# Substitutions in an antibody Fv modelled against the exodeoxyribonuclease 7 small subunit

The target was the bacterial exodeoxyribonuclease 7 small subunit.

Target sequence: MVDQSVGTLSFEAALKELEAIVARLEQGQVDLEDSIALYERGQALKAHCEAKLKAAEGRLEKIVQNGSKISVEPAEIV

Starting Fv, numbered sequentially along each chain: VH: QVQLQESGPGLVKPSQTLSLTCTVSAYSINSGPNLNWIRQHPGKGLEWIGYINFRGYTSYNPSLKSRVTISRDTSKNQFSLKLSSVTAADTAVYYCARLNIIYLDMSWGQGTTLTVSS VL: DIQMTQSPSSLSASVGDRVTITCRASQNIYIALAWYQQKPGKVPKPLIYSASTLQSGVPSRFSGSGSGTDFTLTISSLQPEDVATYFCHQTFSSPHTFGAGTKLELK

Computed backbone of the complex, before any changes:
């Protein structure tokens, strides 16, 4: 079995997979139980993408809060 | 490793019903994959026949839908293809295959040749 | 139905050549595209799924790229054992459809 954990995906890879899952759900050719499995994966991908965006926003906010001085407080890299 | 093995009669007469069975090992057919039948005509490309999922929902190629039934027997971990009113045009190698609905990767059986001849 | 148009239908190349095979879908299939290798008398062997993910056990000289409608299978340095017919396959929507195949031969 190949199981790609969402947490290991890059933002771009996660977004591409999420877009594909949403499109498959929207076309209506997937029955209810398969749709639930796809929806759950999609929710995990969405949360992953949001976390990466929030981390990027936090780094930008620290730069802006330091005003005109160049001072970087990098977030813990995971 | 998931293994799939087709079995069937090898030879069928015109107008009869073709019946094939796929036995799945190392994986329960109740655990979520789409179980497909695919065929390959002599010297030609591949044609998707249809699938059945773990709840018994089926989807068939419209070109074959009026003649096709895919079913499952969960107690034997098997799924089956019936194709009615066969002609020489149905002569092909028939494959069963498992499609993961999340990643869309496919595991294929070995294939079984079916000949429609008088 | 989604048509899958494969090109070229056949090609000859020398050992060590970079080989490129393309597949075009008649409508957006996102990344729901797989590539298979088939040798005479054998079952199709999966190479790539989800457009670009290499199947376990497949040599790294194989790669896939593309999304949407245009997809490419690349063999970076052709080997004698790569002589086969190659098919693309979409599973985005039913009926699932295959390309007509590309027959790859050695010069």
């Amino acid at each position: 079995m190949v199981d790609q954990s969402v947490g290991t995906l890059s933002f771009e890879a996660a977004l591409k997979e999420l877009e594909a899952i949403v499109a498959r759900l929207e076309q209506g050719q997937v029955d209810l139980e398969d749709s639930i499995a796809l929806y759950e994966r999609g929710q995990a991908l969405k949360a992953h993408c949001e976390a990466k965006l929030k981390a990027a926003e936090g780094r930008l906010e620290k730069i802006v809060q330091n005003g005109s001085k160049i001072s970087v407080e990098p977030a813990e890299i995971v | 490793q998931v293994q799939l093995q087709e079995s069937g009669p090898g030879l069928v007469k015109p107008s009869q019903t073709l019946s094939l069975t796929c036995t799945v090992s190392a994986y329960s057919i109740n655990s979520g994959p789409n179980l497909n039948w695919i065929r390959q005509h002599p010297g030609k490309g591949l044609e998707w026949i249809g699938y059945i999922n773990f709840r018994g929902y089926t989807s068939y190629n419209p070109s074959l839908k009026s003649r096709v039934t895919i079913s499952r027997d969960t107690s034997k971990n098997q799924f089956s293809l019936k194709l009615s009113s066969v002609t020489a045009a149905d002569t092909a190698v028939y494959y069963c295959a498992r499609l993961n609905i999340i990643y869309l990767d496919m595991s294929w059986g070995q294939g079984t040749t079916l000949t429609v001849s008088s | 139905d989604i048509q899958m148009t494969q090109s070229p239908s056949s090609l000859s190349a020398s050992v060590g050549d970079r080989v490129t095979i393309t597949c075009r879908a008649s409508q957006n299939i996102y990344i729901a595209l797989a590539w298979y290798q088939q040798k005479p008398g054998k079952v199709p062997k999966p190479l790539i799924y989800s457009a670009s993910t290499l199947q376990s056990g497949v040599p790294s000289r194989f790669s896939g790229s593309g999304s949407g409608t245009d997809f490419t299978l690349t063999i970076s340095s052709l080997q004698p054992e790569d002589v086969a017919t190659y098919f693309c396959h979409q599973t985005f929507s039913s009926p699932h459809t295959f390309g007509a195949g590309t027959k790859l031969e050695l010069k």

All structures and binding outcomes came from computed predictions, not measurements.

## Heavy-chain I102->V / light-chain S94->Y

I102 (CDR-H3) packed against target R41, and S94 (CDR-L3) made a backbone hydrogen bond to target Q29. The calculation favored this mutant, which became the baseline. V102 contacted target A37 as well as R41, while Y94 kept the bond and added packing on Q29. Either gain may have offset the lost hydrogen bond from heavy-chain Y103 to target D3.

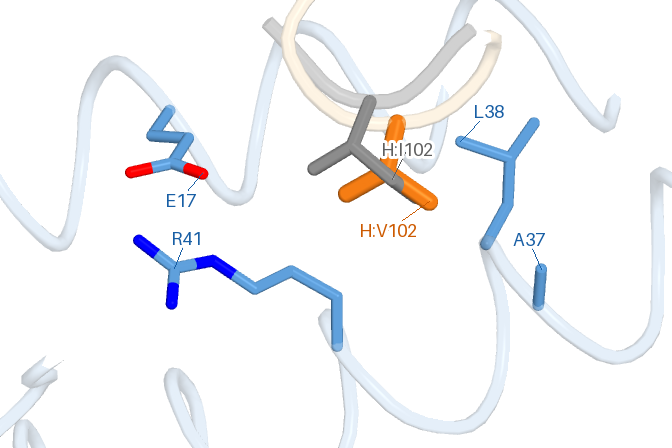
Heavy-chain I102->V near target A37 and R41, with the old side chain gray, the new one orange and target residues blue. The close-ups each come from a single predicted structure, whose polar contacts are dashed; the discussion ignores those that don't recur across predictions.

## Heavy-chain F54->L / light-chain A32->D

F54 (CDR-H2) rested on target E33, whereas A32 (CDR-L1) had no stable contact. The pair was predicted to boost binding and was carried forward. L54 still met E33, and D32 formed a salt bridge with target R24, a plausible source of the gain. Hydrogen bonds also appeared from heavy-chain Y51 to target D31 and from light-chain S93 to target Q27 and Q29.

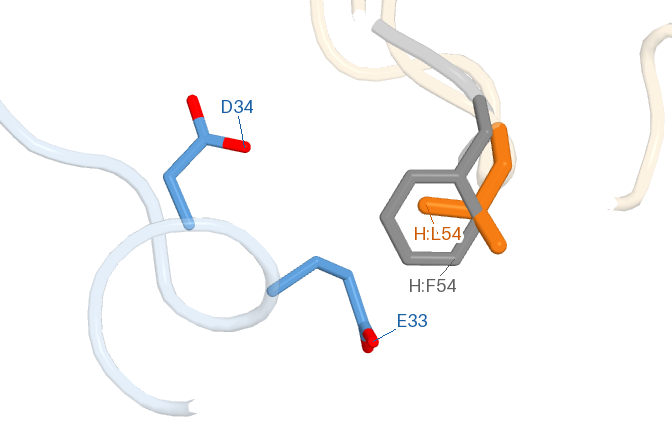
Heavy-chain F54->L beside target E33 and D34.

## Heavy-chain V102->L / light-chain F92->E

V102 lay against target A37 and R41. F92 (CDR-L3) covered target A23, R24 and Q27, with a backbone hydrogen bond to Q27. The calculation disfavored the mutant. The Fv shifted, placing L102 against target A20, I21, R24 and L38, while E92 only grazed target Q29. Glutamate was probably a poor replacement for a broad nonpolar ring.

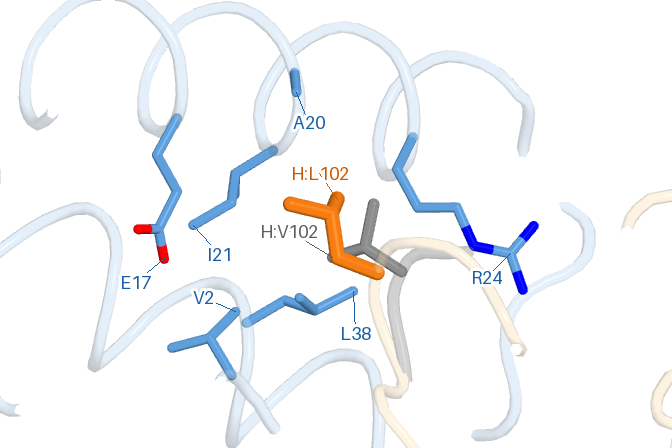
Heavy-chain V102->L near target A20, I21, R24 and L38, with the baseline superposed on the mutant's pose.

## Heavy-chain Y103->M / light-chain Y30->A

Y103 (CDR-H3) contacted target V2 and R41, and Y30 (CDR-L1) lay along helical target residues E19, A20 and A23. Predicted binding was greatly diminished. In a shifted pose, M103 met target A20 and A30 scarcely reached target Q27. Removing both rings likely cost the packing that positioned the Fv.

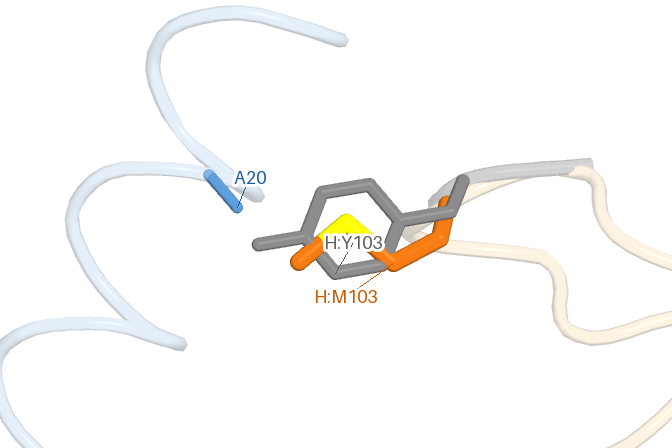
Heavy-chain Y103->M near target A20, with the baseline superposed on the mutant's pose.

## Light-chain Y30->V / F92->L

These aromatic residues together covered target E19, A20, A23, R24 and Q27. Their replacement was disfavored by the calculation. V30 lost A23, L92 lost Q27, and several heavy-chain polar contacts disappeared. The smaller aliphatic groups apparently covered this helix less well.

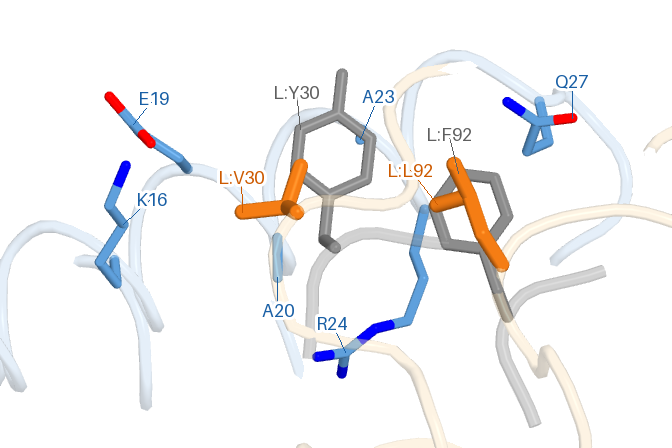
Light-chain Y30->V / F92->L near target E19, A20, A23, R24 and Q27.

## Heavy-chain V102->Y / light-chain D32->K

V102 sat against target A37 and R41, and D32 paired with target R24. The mutant was predicted to diminish binding sharply. No reliable pose emerged, so crowding by tyrosine and repulsion between lysine and R24 remained only possible explanations.

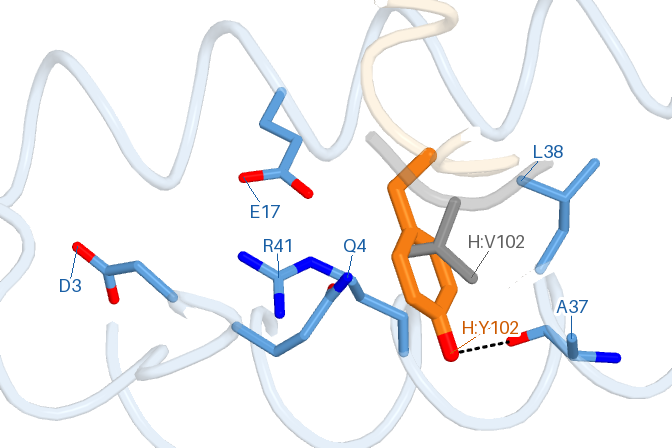
Heavy-chain V102->Y near target A37, L38 and R41.

## Heavy-chain Y51->D / light-chain I31->V

Y51 (CDR-H2) hydrogen-bonded to target D31, while I31 (CDR-L1) touched target K16 and E17. The calculation strongly disfavored these substitutions. D51 made no lasting contact, V31 retained only K16, and heavy-chain R55 lost its salt bridge to target E33. An added carboxylate may have suited the acidic patch around target D31 poorly.

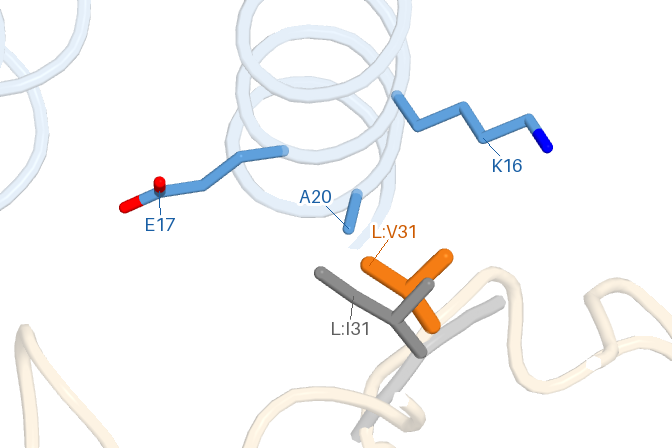
Light-chain I31->V near target K16, E17 and A20.

## Heavy-chain N53->S / light-chain D32->K

N53 (CDR-H2) hydrogen-bonded to target D31, and D32 bridged to target R24. This combination was predicted to diminish binding. The pose moved, S53 bonded to target E33 instead, and K32 lay close to R24. Exchanging attraction for repulsion probably contributed, consistent with the earlier K32 mutant.

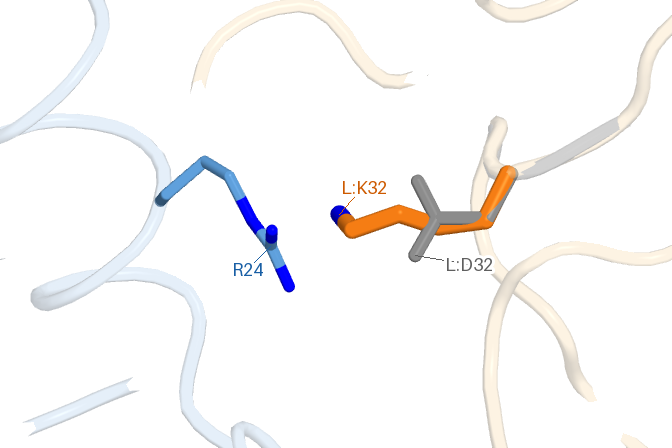
Light-chain D32->K beside target R24, with the baseline superposed on the mutant's pose.

## Heavy-chain I101->F / light-chain F92->Y

I101 (CDR-H3) packed against target D34 and made a backbone hydrogen bond to target R24, while F92 covered target A23, R24 and Q27. The mutant was heavily disfavored by the calculation. It could not be placed with confidence, leaving open whether the bulkier F101 or the hydroxyl of Y92 was responsible.

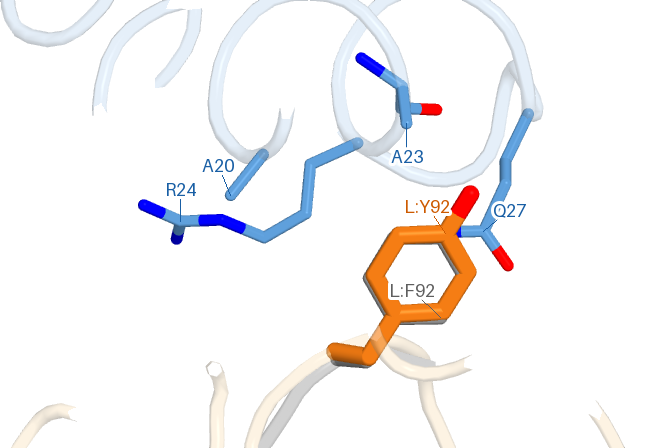
Light-chain F92->Y near target A23, R24 and Q27, superposed on the baseline pose.

## Heavy-chain R55->F / light-chain Y30->N

R55 (CDR-H2) formed a salt bridge with target E33, and Y30 lay across target E19, A20 and A23. The substitutions were predicted to diminish binding substantially. Without a dependable pose, the cause was uncertain. Phenylalanine may have suited the acidic patch poorly, and asparagine offered little nonpolar surface to the target's alanines.

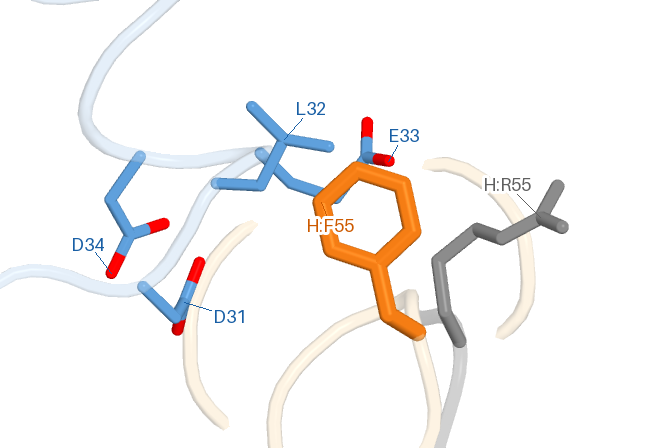
Heavy-chain R55->F near target D31, E33 and D34, superposed on the baseline pose.

## Heavy-chain I29->K / R55->N

I29 (CDR-H1) made no stable target contact, while R55 packed and paired with target E33. The mutant was favored by the calculation and became the baseline. K29 also lacked stable contacts, and N55 only brushed target D31 and E33. Heavy-chain N53 gained a hydrogen bond to target D34, but heavy-chain Y51 and L54 lost their contacts. These changes did not clearly explain the improvement, although the E33 salt bridge was evidently dispensable.

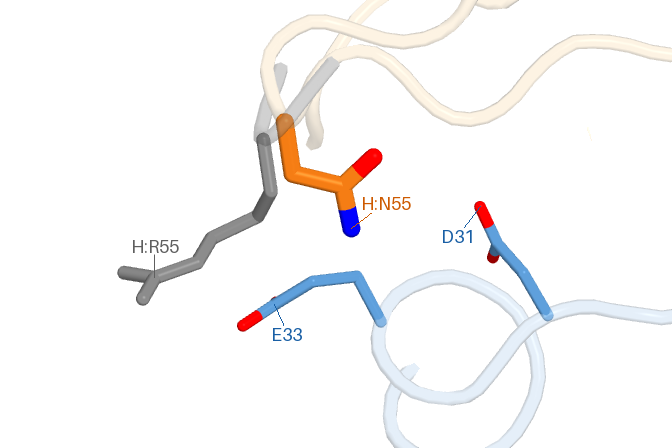
Heavy-chain R55->N near target D31 and E33.

## Light-chain Y30->F / Q55->E

Y30 packed along target E19, A20 and A23, whereas Q55 (CDR-L2) grazed target M1. Predicted binding was essentially unchanged, and the baseline stood. Both new residues kept those contacts, and heavy-chain Y103 bonded to target D3. The ring at position 30 seemed to matter more than its hydroxyl.

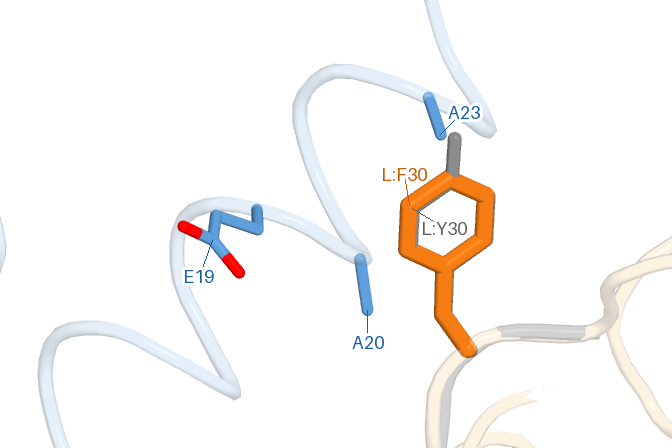
Light-chain Y30->F against target E19, A20 and A23.

## Heavy-chain Y57->F / light-chain Y30->F

Y57 (CDR-H2) rested on target D31, and Y30 on target E19, A20 and A23. The calculation was about neutral toward this mutant, which was not retained. Both phenylalanines preserved the packing, suggesting that neither hydroxyl was needed.

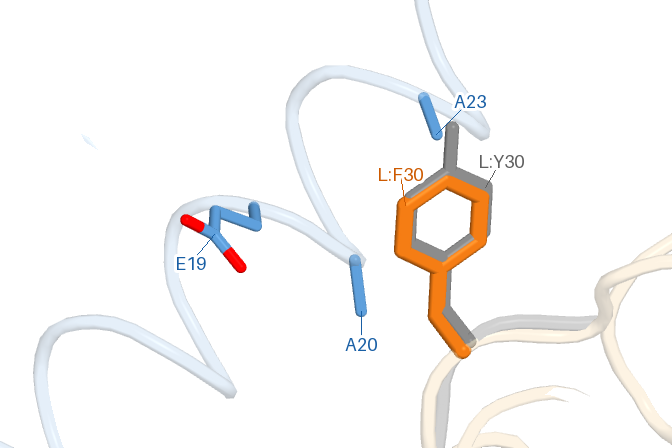
Light-chain Y30->F beside target E19, A20 and A23.

## Heavy-chain N55->K / L104->W

N55 lightly touched target D31 and E33, and L104 (CDR-H3) packed against target R24. The pair was predicted to diminish binding. K55 met E33 without a salt bridge, W104 had no stable contact, and heavy-chain N53 lost its bond to target D34. Tryptophan may have been too large for the space beside R24.

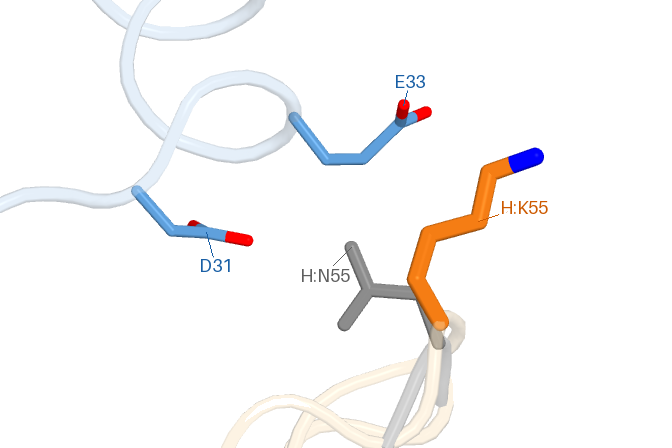
Heavy-chain N55->K near target D31 and E33.

## Heavy-chain I101->H / light-chain Y30->L

I101 engaged target R24 and D34, while Y30 covered target E19, A20 and A23. The calculation strongly disfavored the mutant and gave no trustworthy pose. As with F101, a ring may have fitted poorly in place of isoleucine, though losing the ring at light-chain position 30 could equally have been responsible.

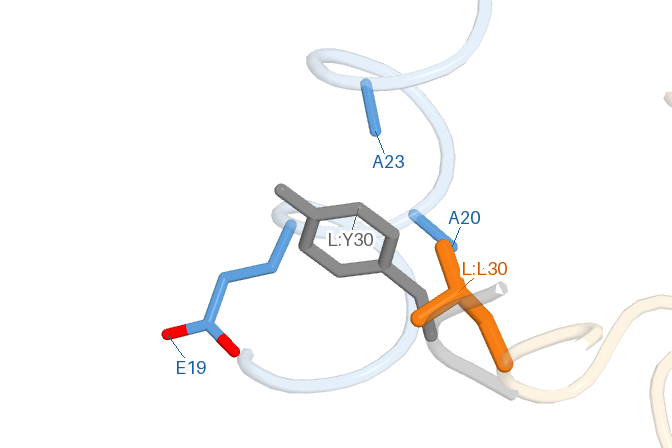
Light-chain Y30->L near target E19, A20 and A23.

## Light-chain Y30->T / Y94->L

Y30 spanned target E19, A20 and A23, and Y94 packed on target Q29 and bonded to it through the backbone. Predicted binding was markedly diminished. L94 kept both interactions, but T30 reached only A20, and light-chain F92 and S93 lost contacts with target R24 and Q27, respectively. Reduced coverage at position 30 was the likelier cause.

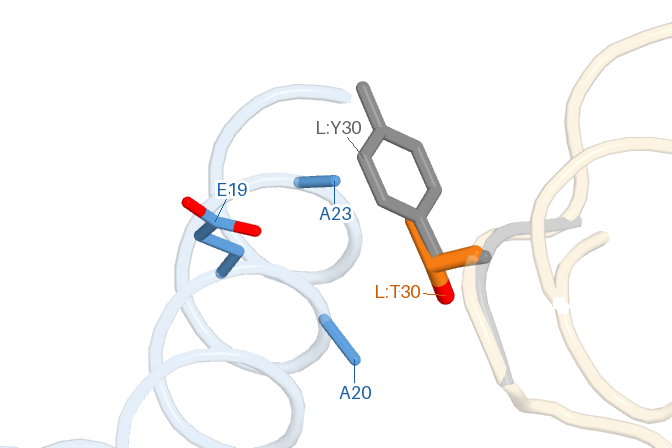
Light-chain Y30->T near target E19, A20 and A23.

## Final design and target preferences

The best design combined heavy-chain I29->K / F54->L / R55->N / I102->V with light-chain A32->D / S94->Y. The calculation strongly favored it over the start, with moderate confidence in the modelled interface.

Final Fv: VH: QVQLQESGPGLVKPSQTLSLTCTVSAYSKNSGPNLNWIRQHPGKGLEWIGYINLNGYTSYNPSLKSRVTISRDTSKNQFSLKLSSVTAADTAVYYCARLNIVYLDMSWGQGTTLTVSS VL: DIQMTQSPSSLSASVGDRVTITCRASQNIYIDLAWYQQKPGKVPKPLIYSASTLQSGVPSRFSGSGSGTDFTLTISSLQPEDVATYFCHQTFSYPHTFGAGTKLELK

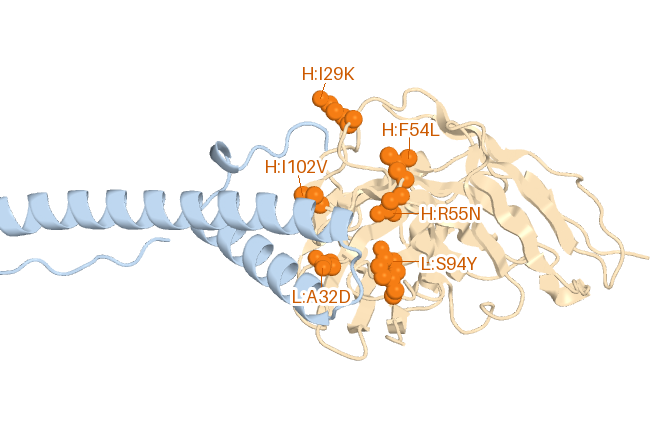
The final complex, with the target pale blue, the Fv pale orange and side chains differing from the start as orange spheres.

Because substitutions came in pairs, individual preferences were inferred. On the light chain, the predictions favored tyrosine or phenylalanine at 30 and phenylalanine at 92, covering the target helix from E19 to Q27. They also favored aspartate at 32 opposite target R24, with S93 and Y94 engaging target Q27 and Q29.

On the heavy chain, they favored compact aliphatic I101, V102 and L104 against target D34, A37, R41 and R24, with Y103 also on R41. The acidic patch at target D31 and D34 was served by hydrogen bonds from N53 and a ring at 57, without needing a positive charge at 55.

Every mutant was disfavored that placed a nonaromatic residue at light-chain 30, replaced light-chain F92, put lysine at light-chain 32, or introduced a ring at heavy-chain 101, 102 or 104.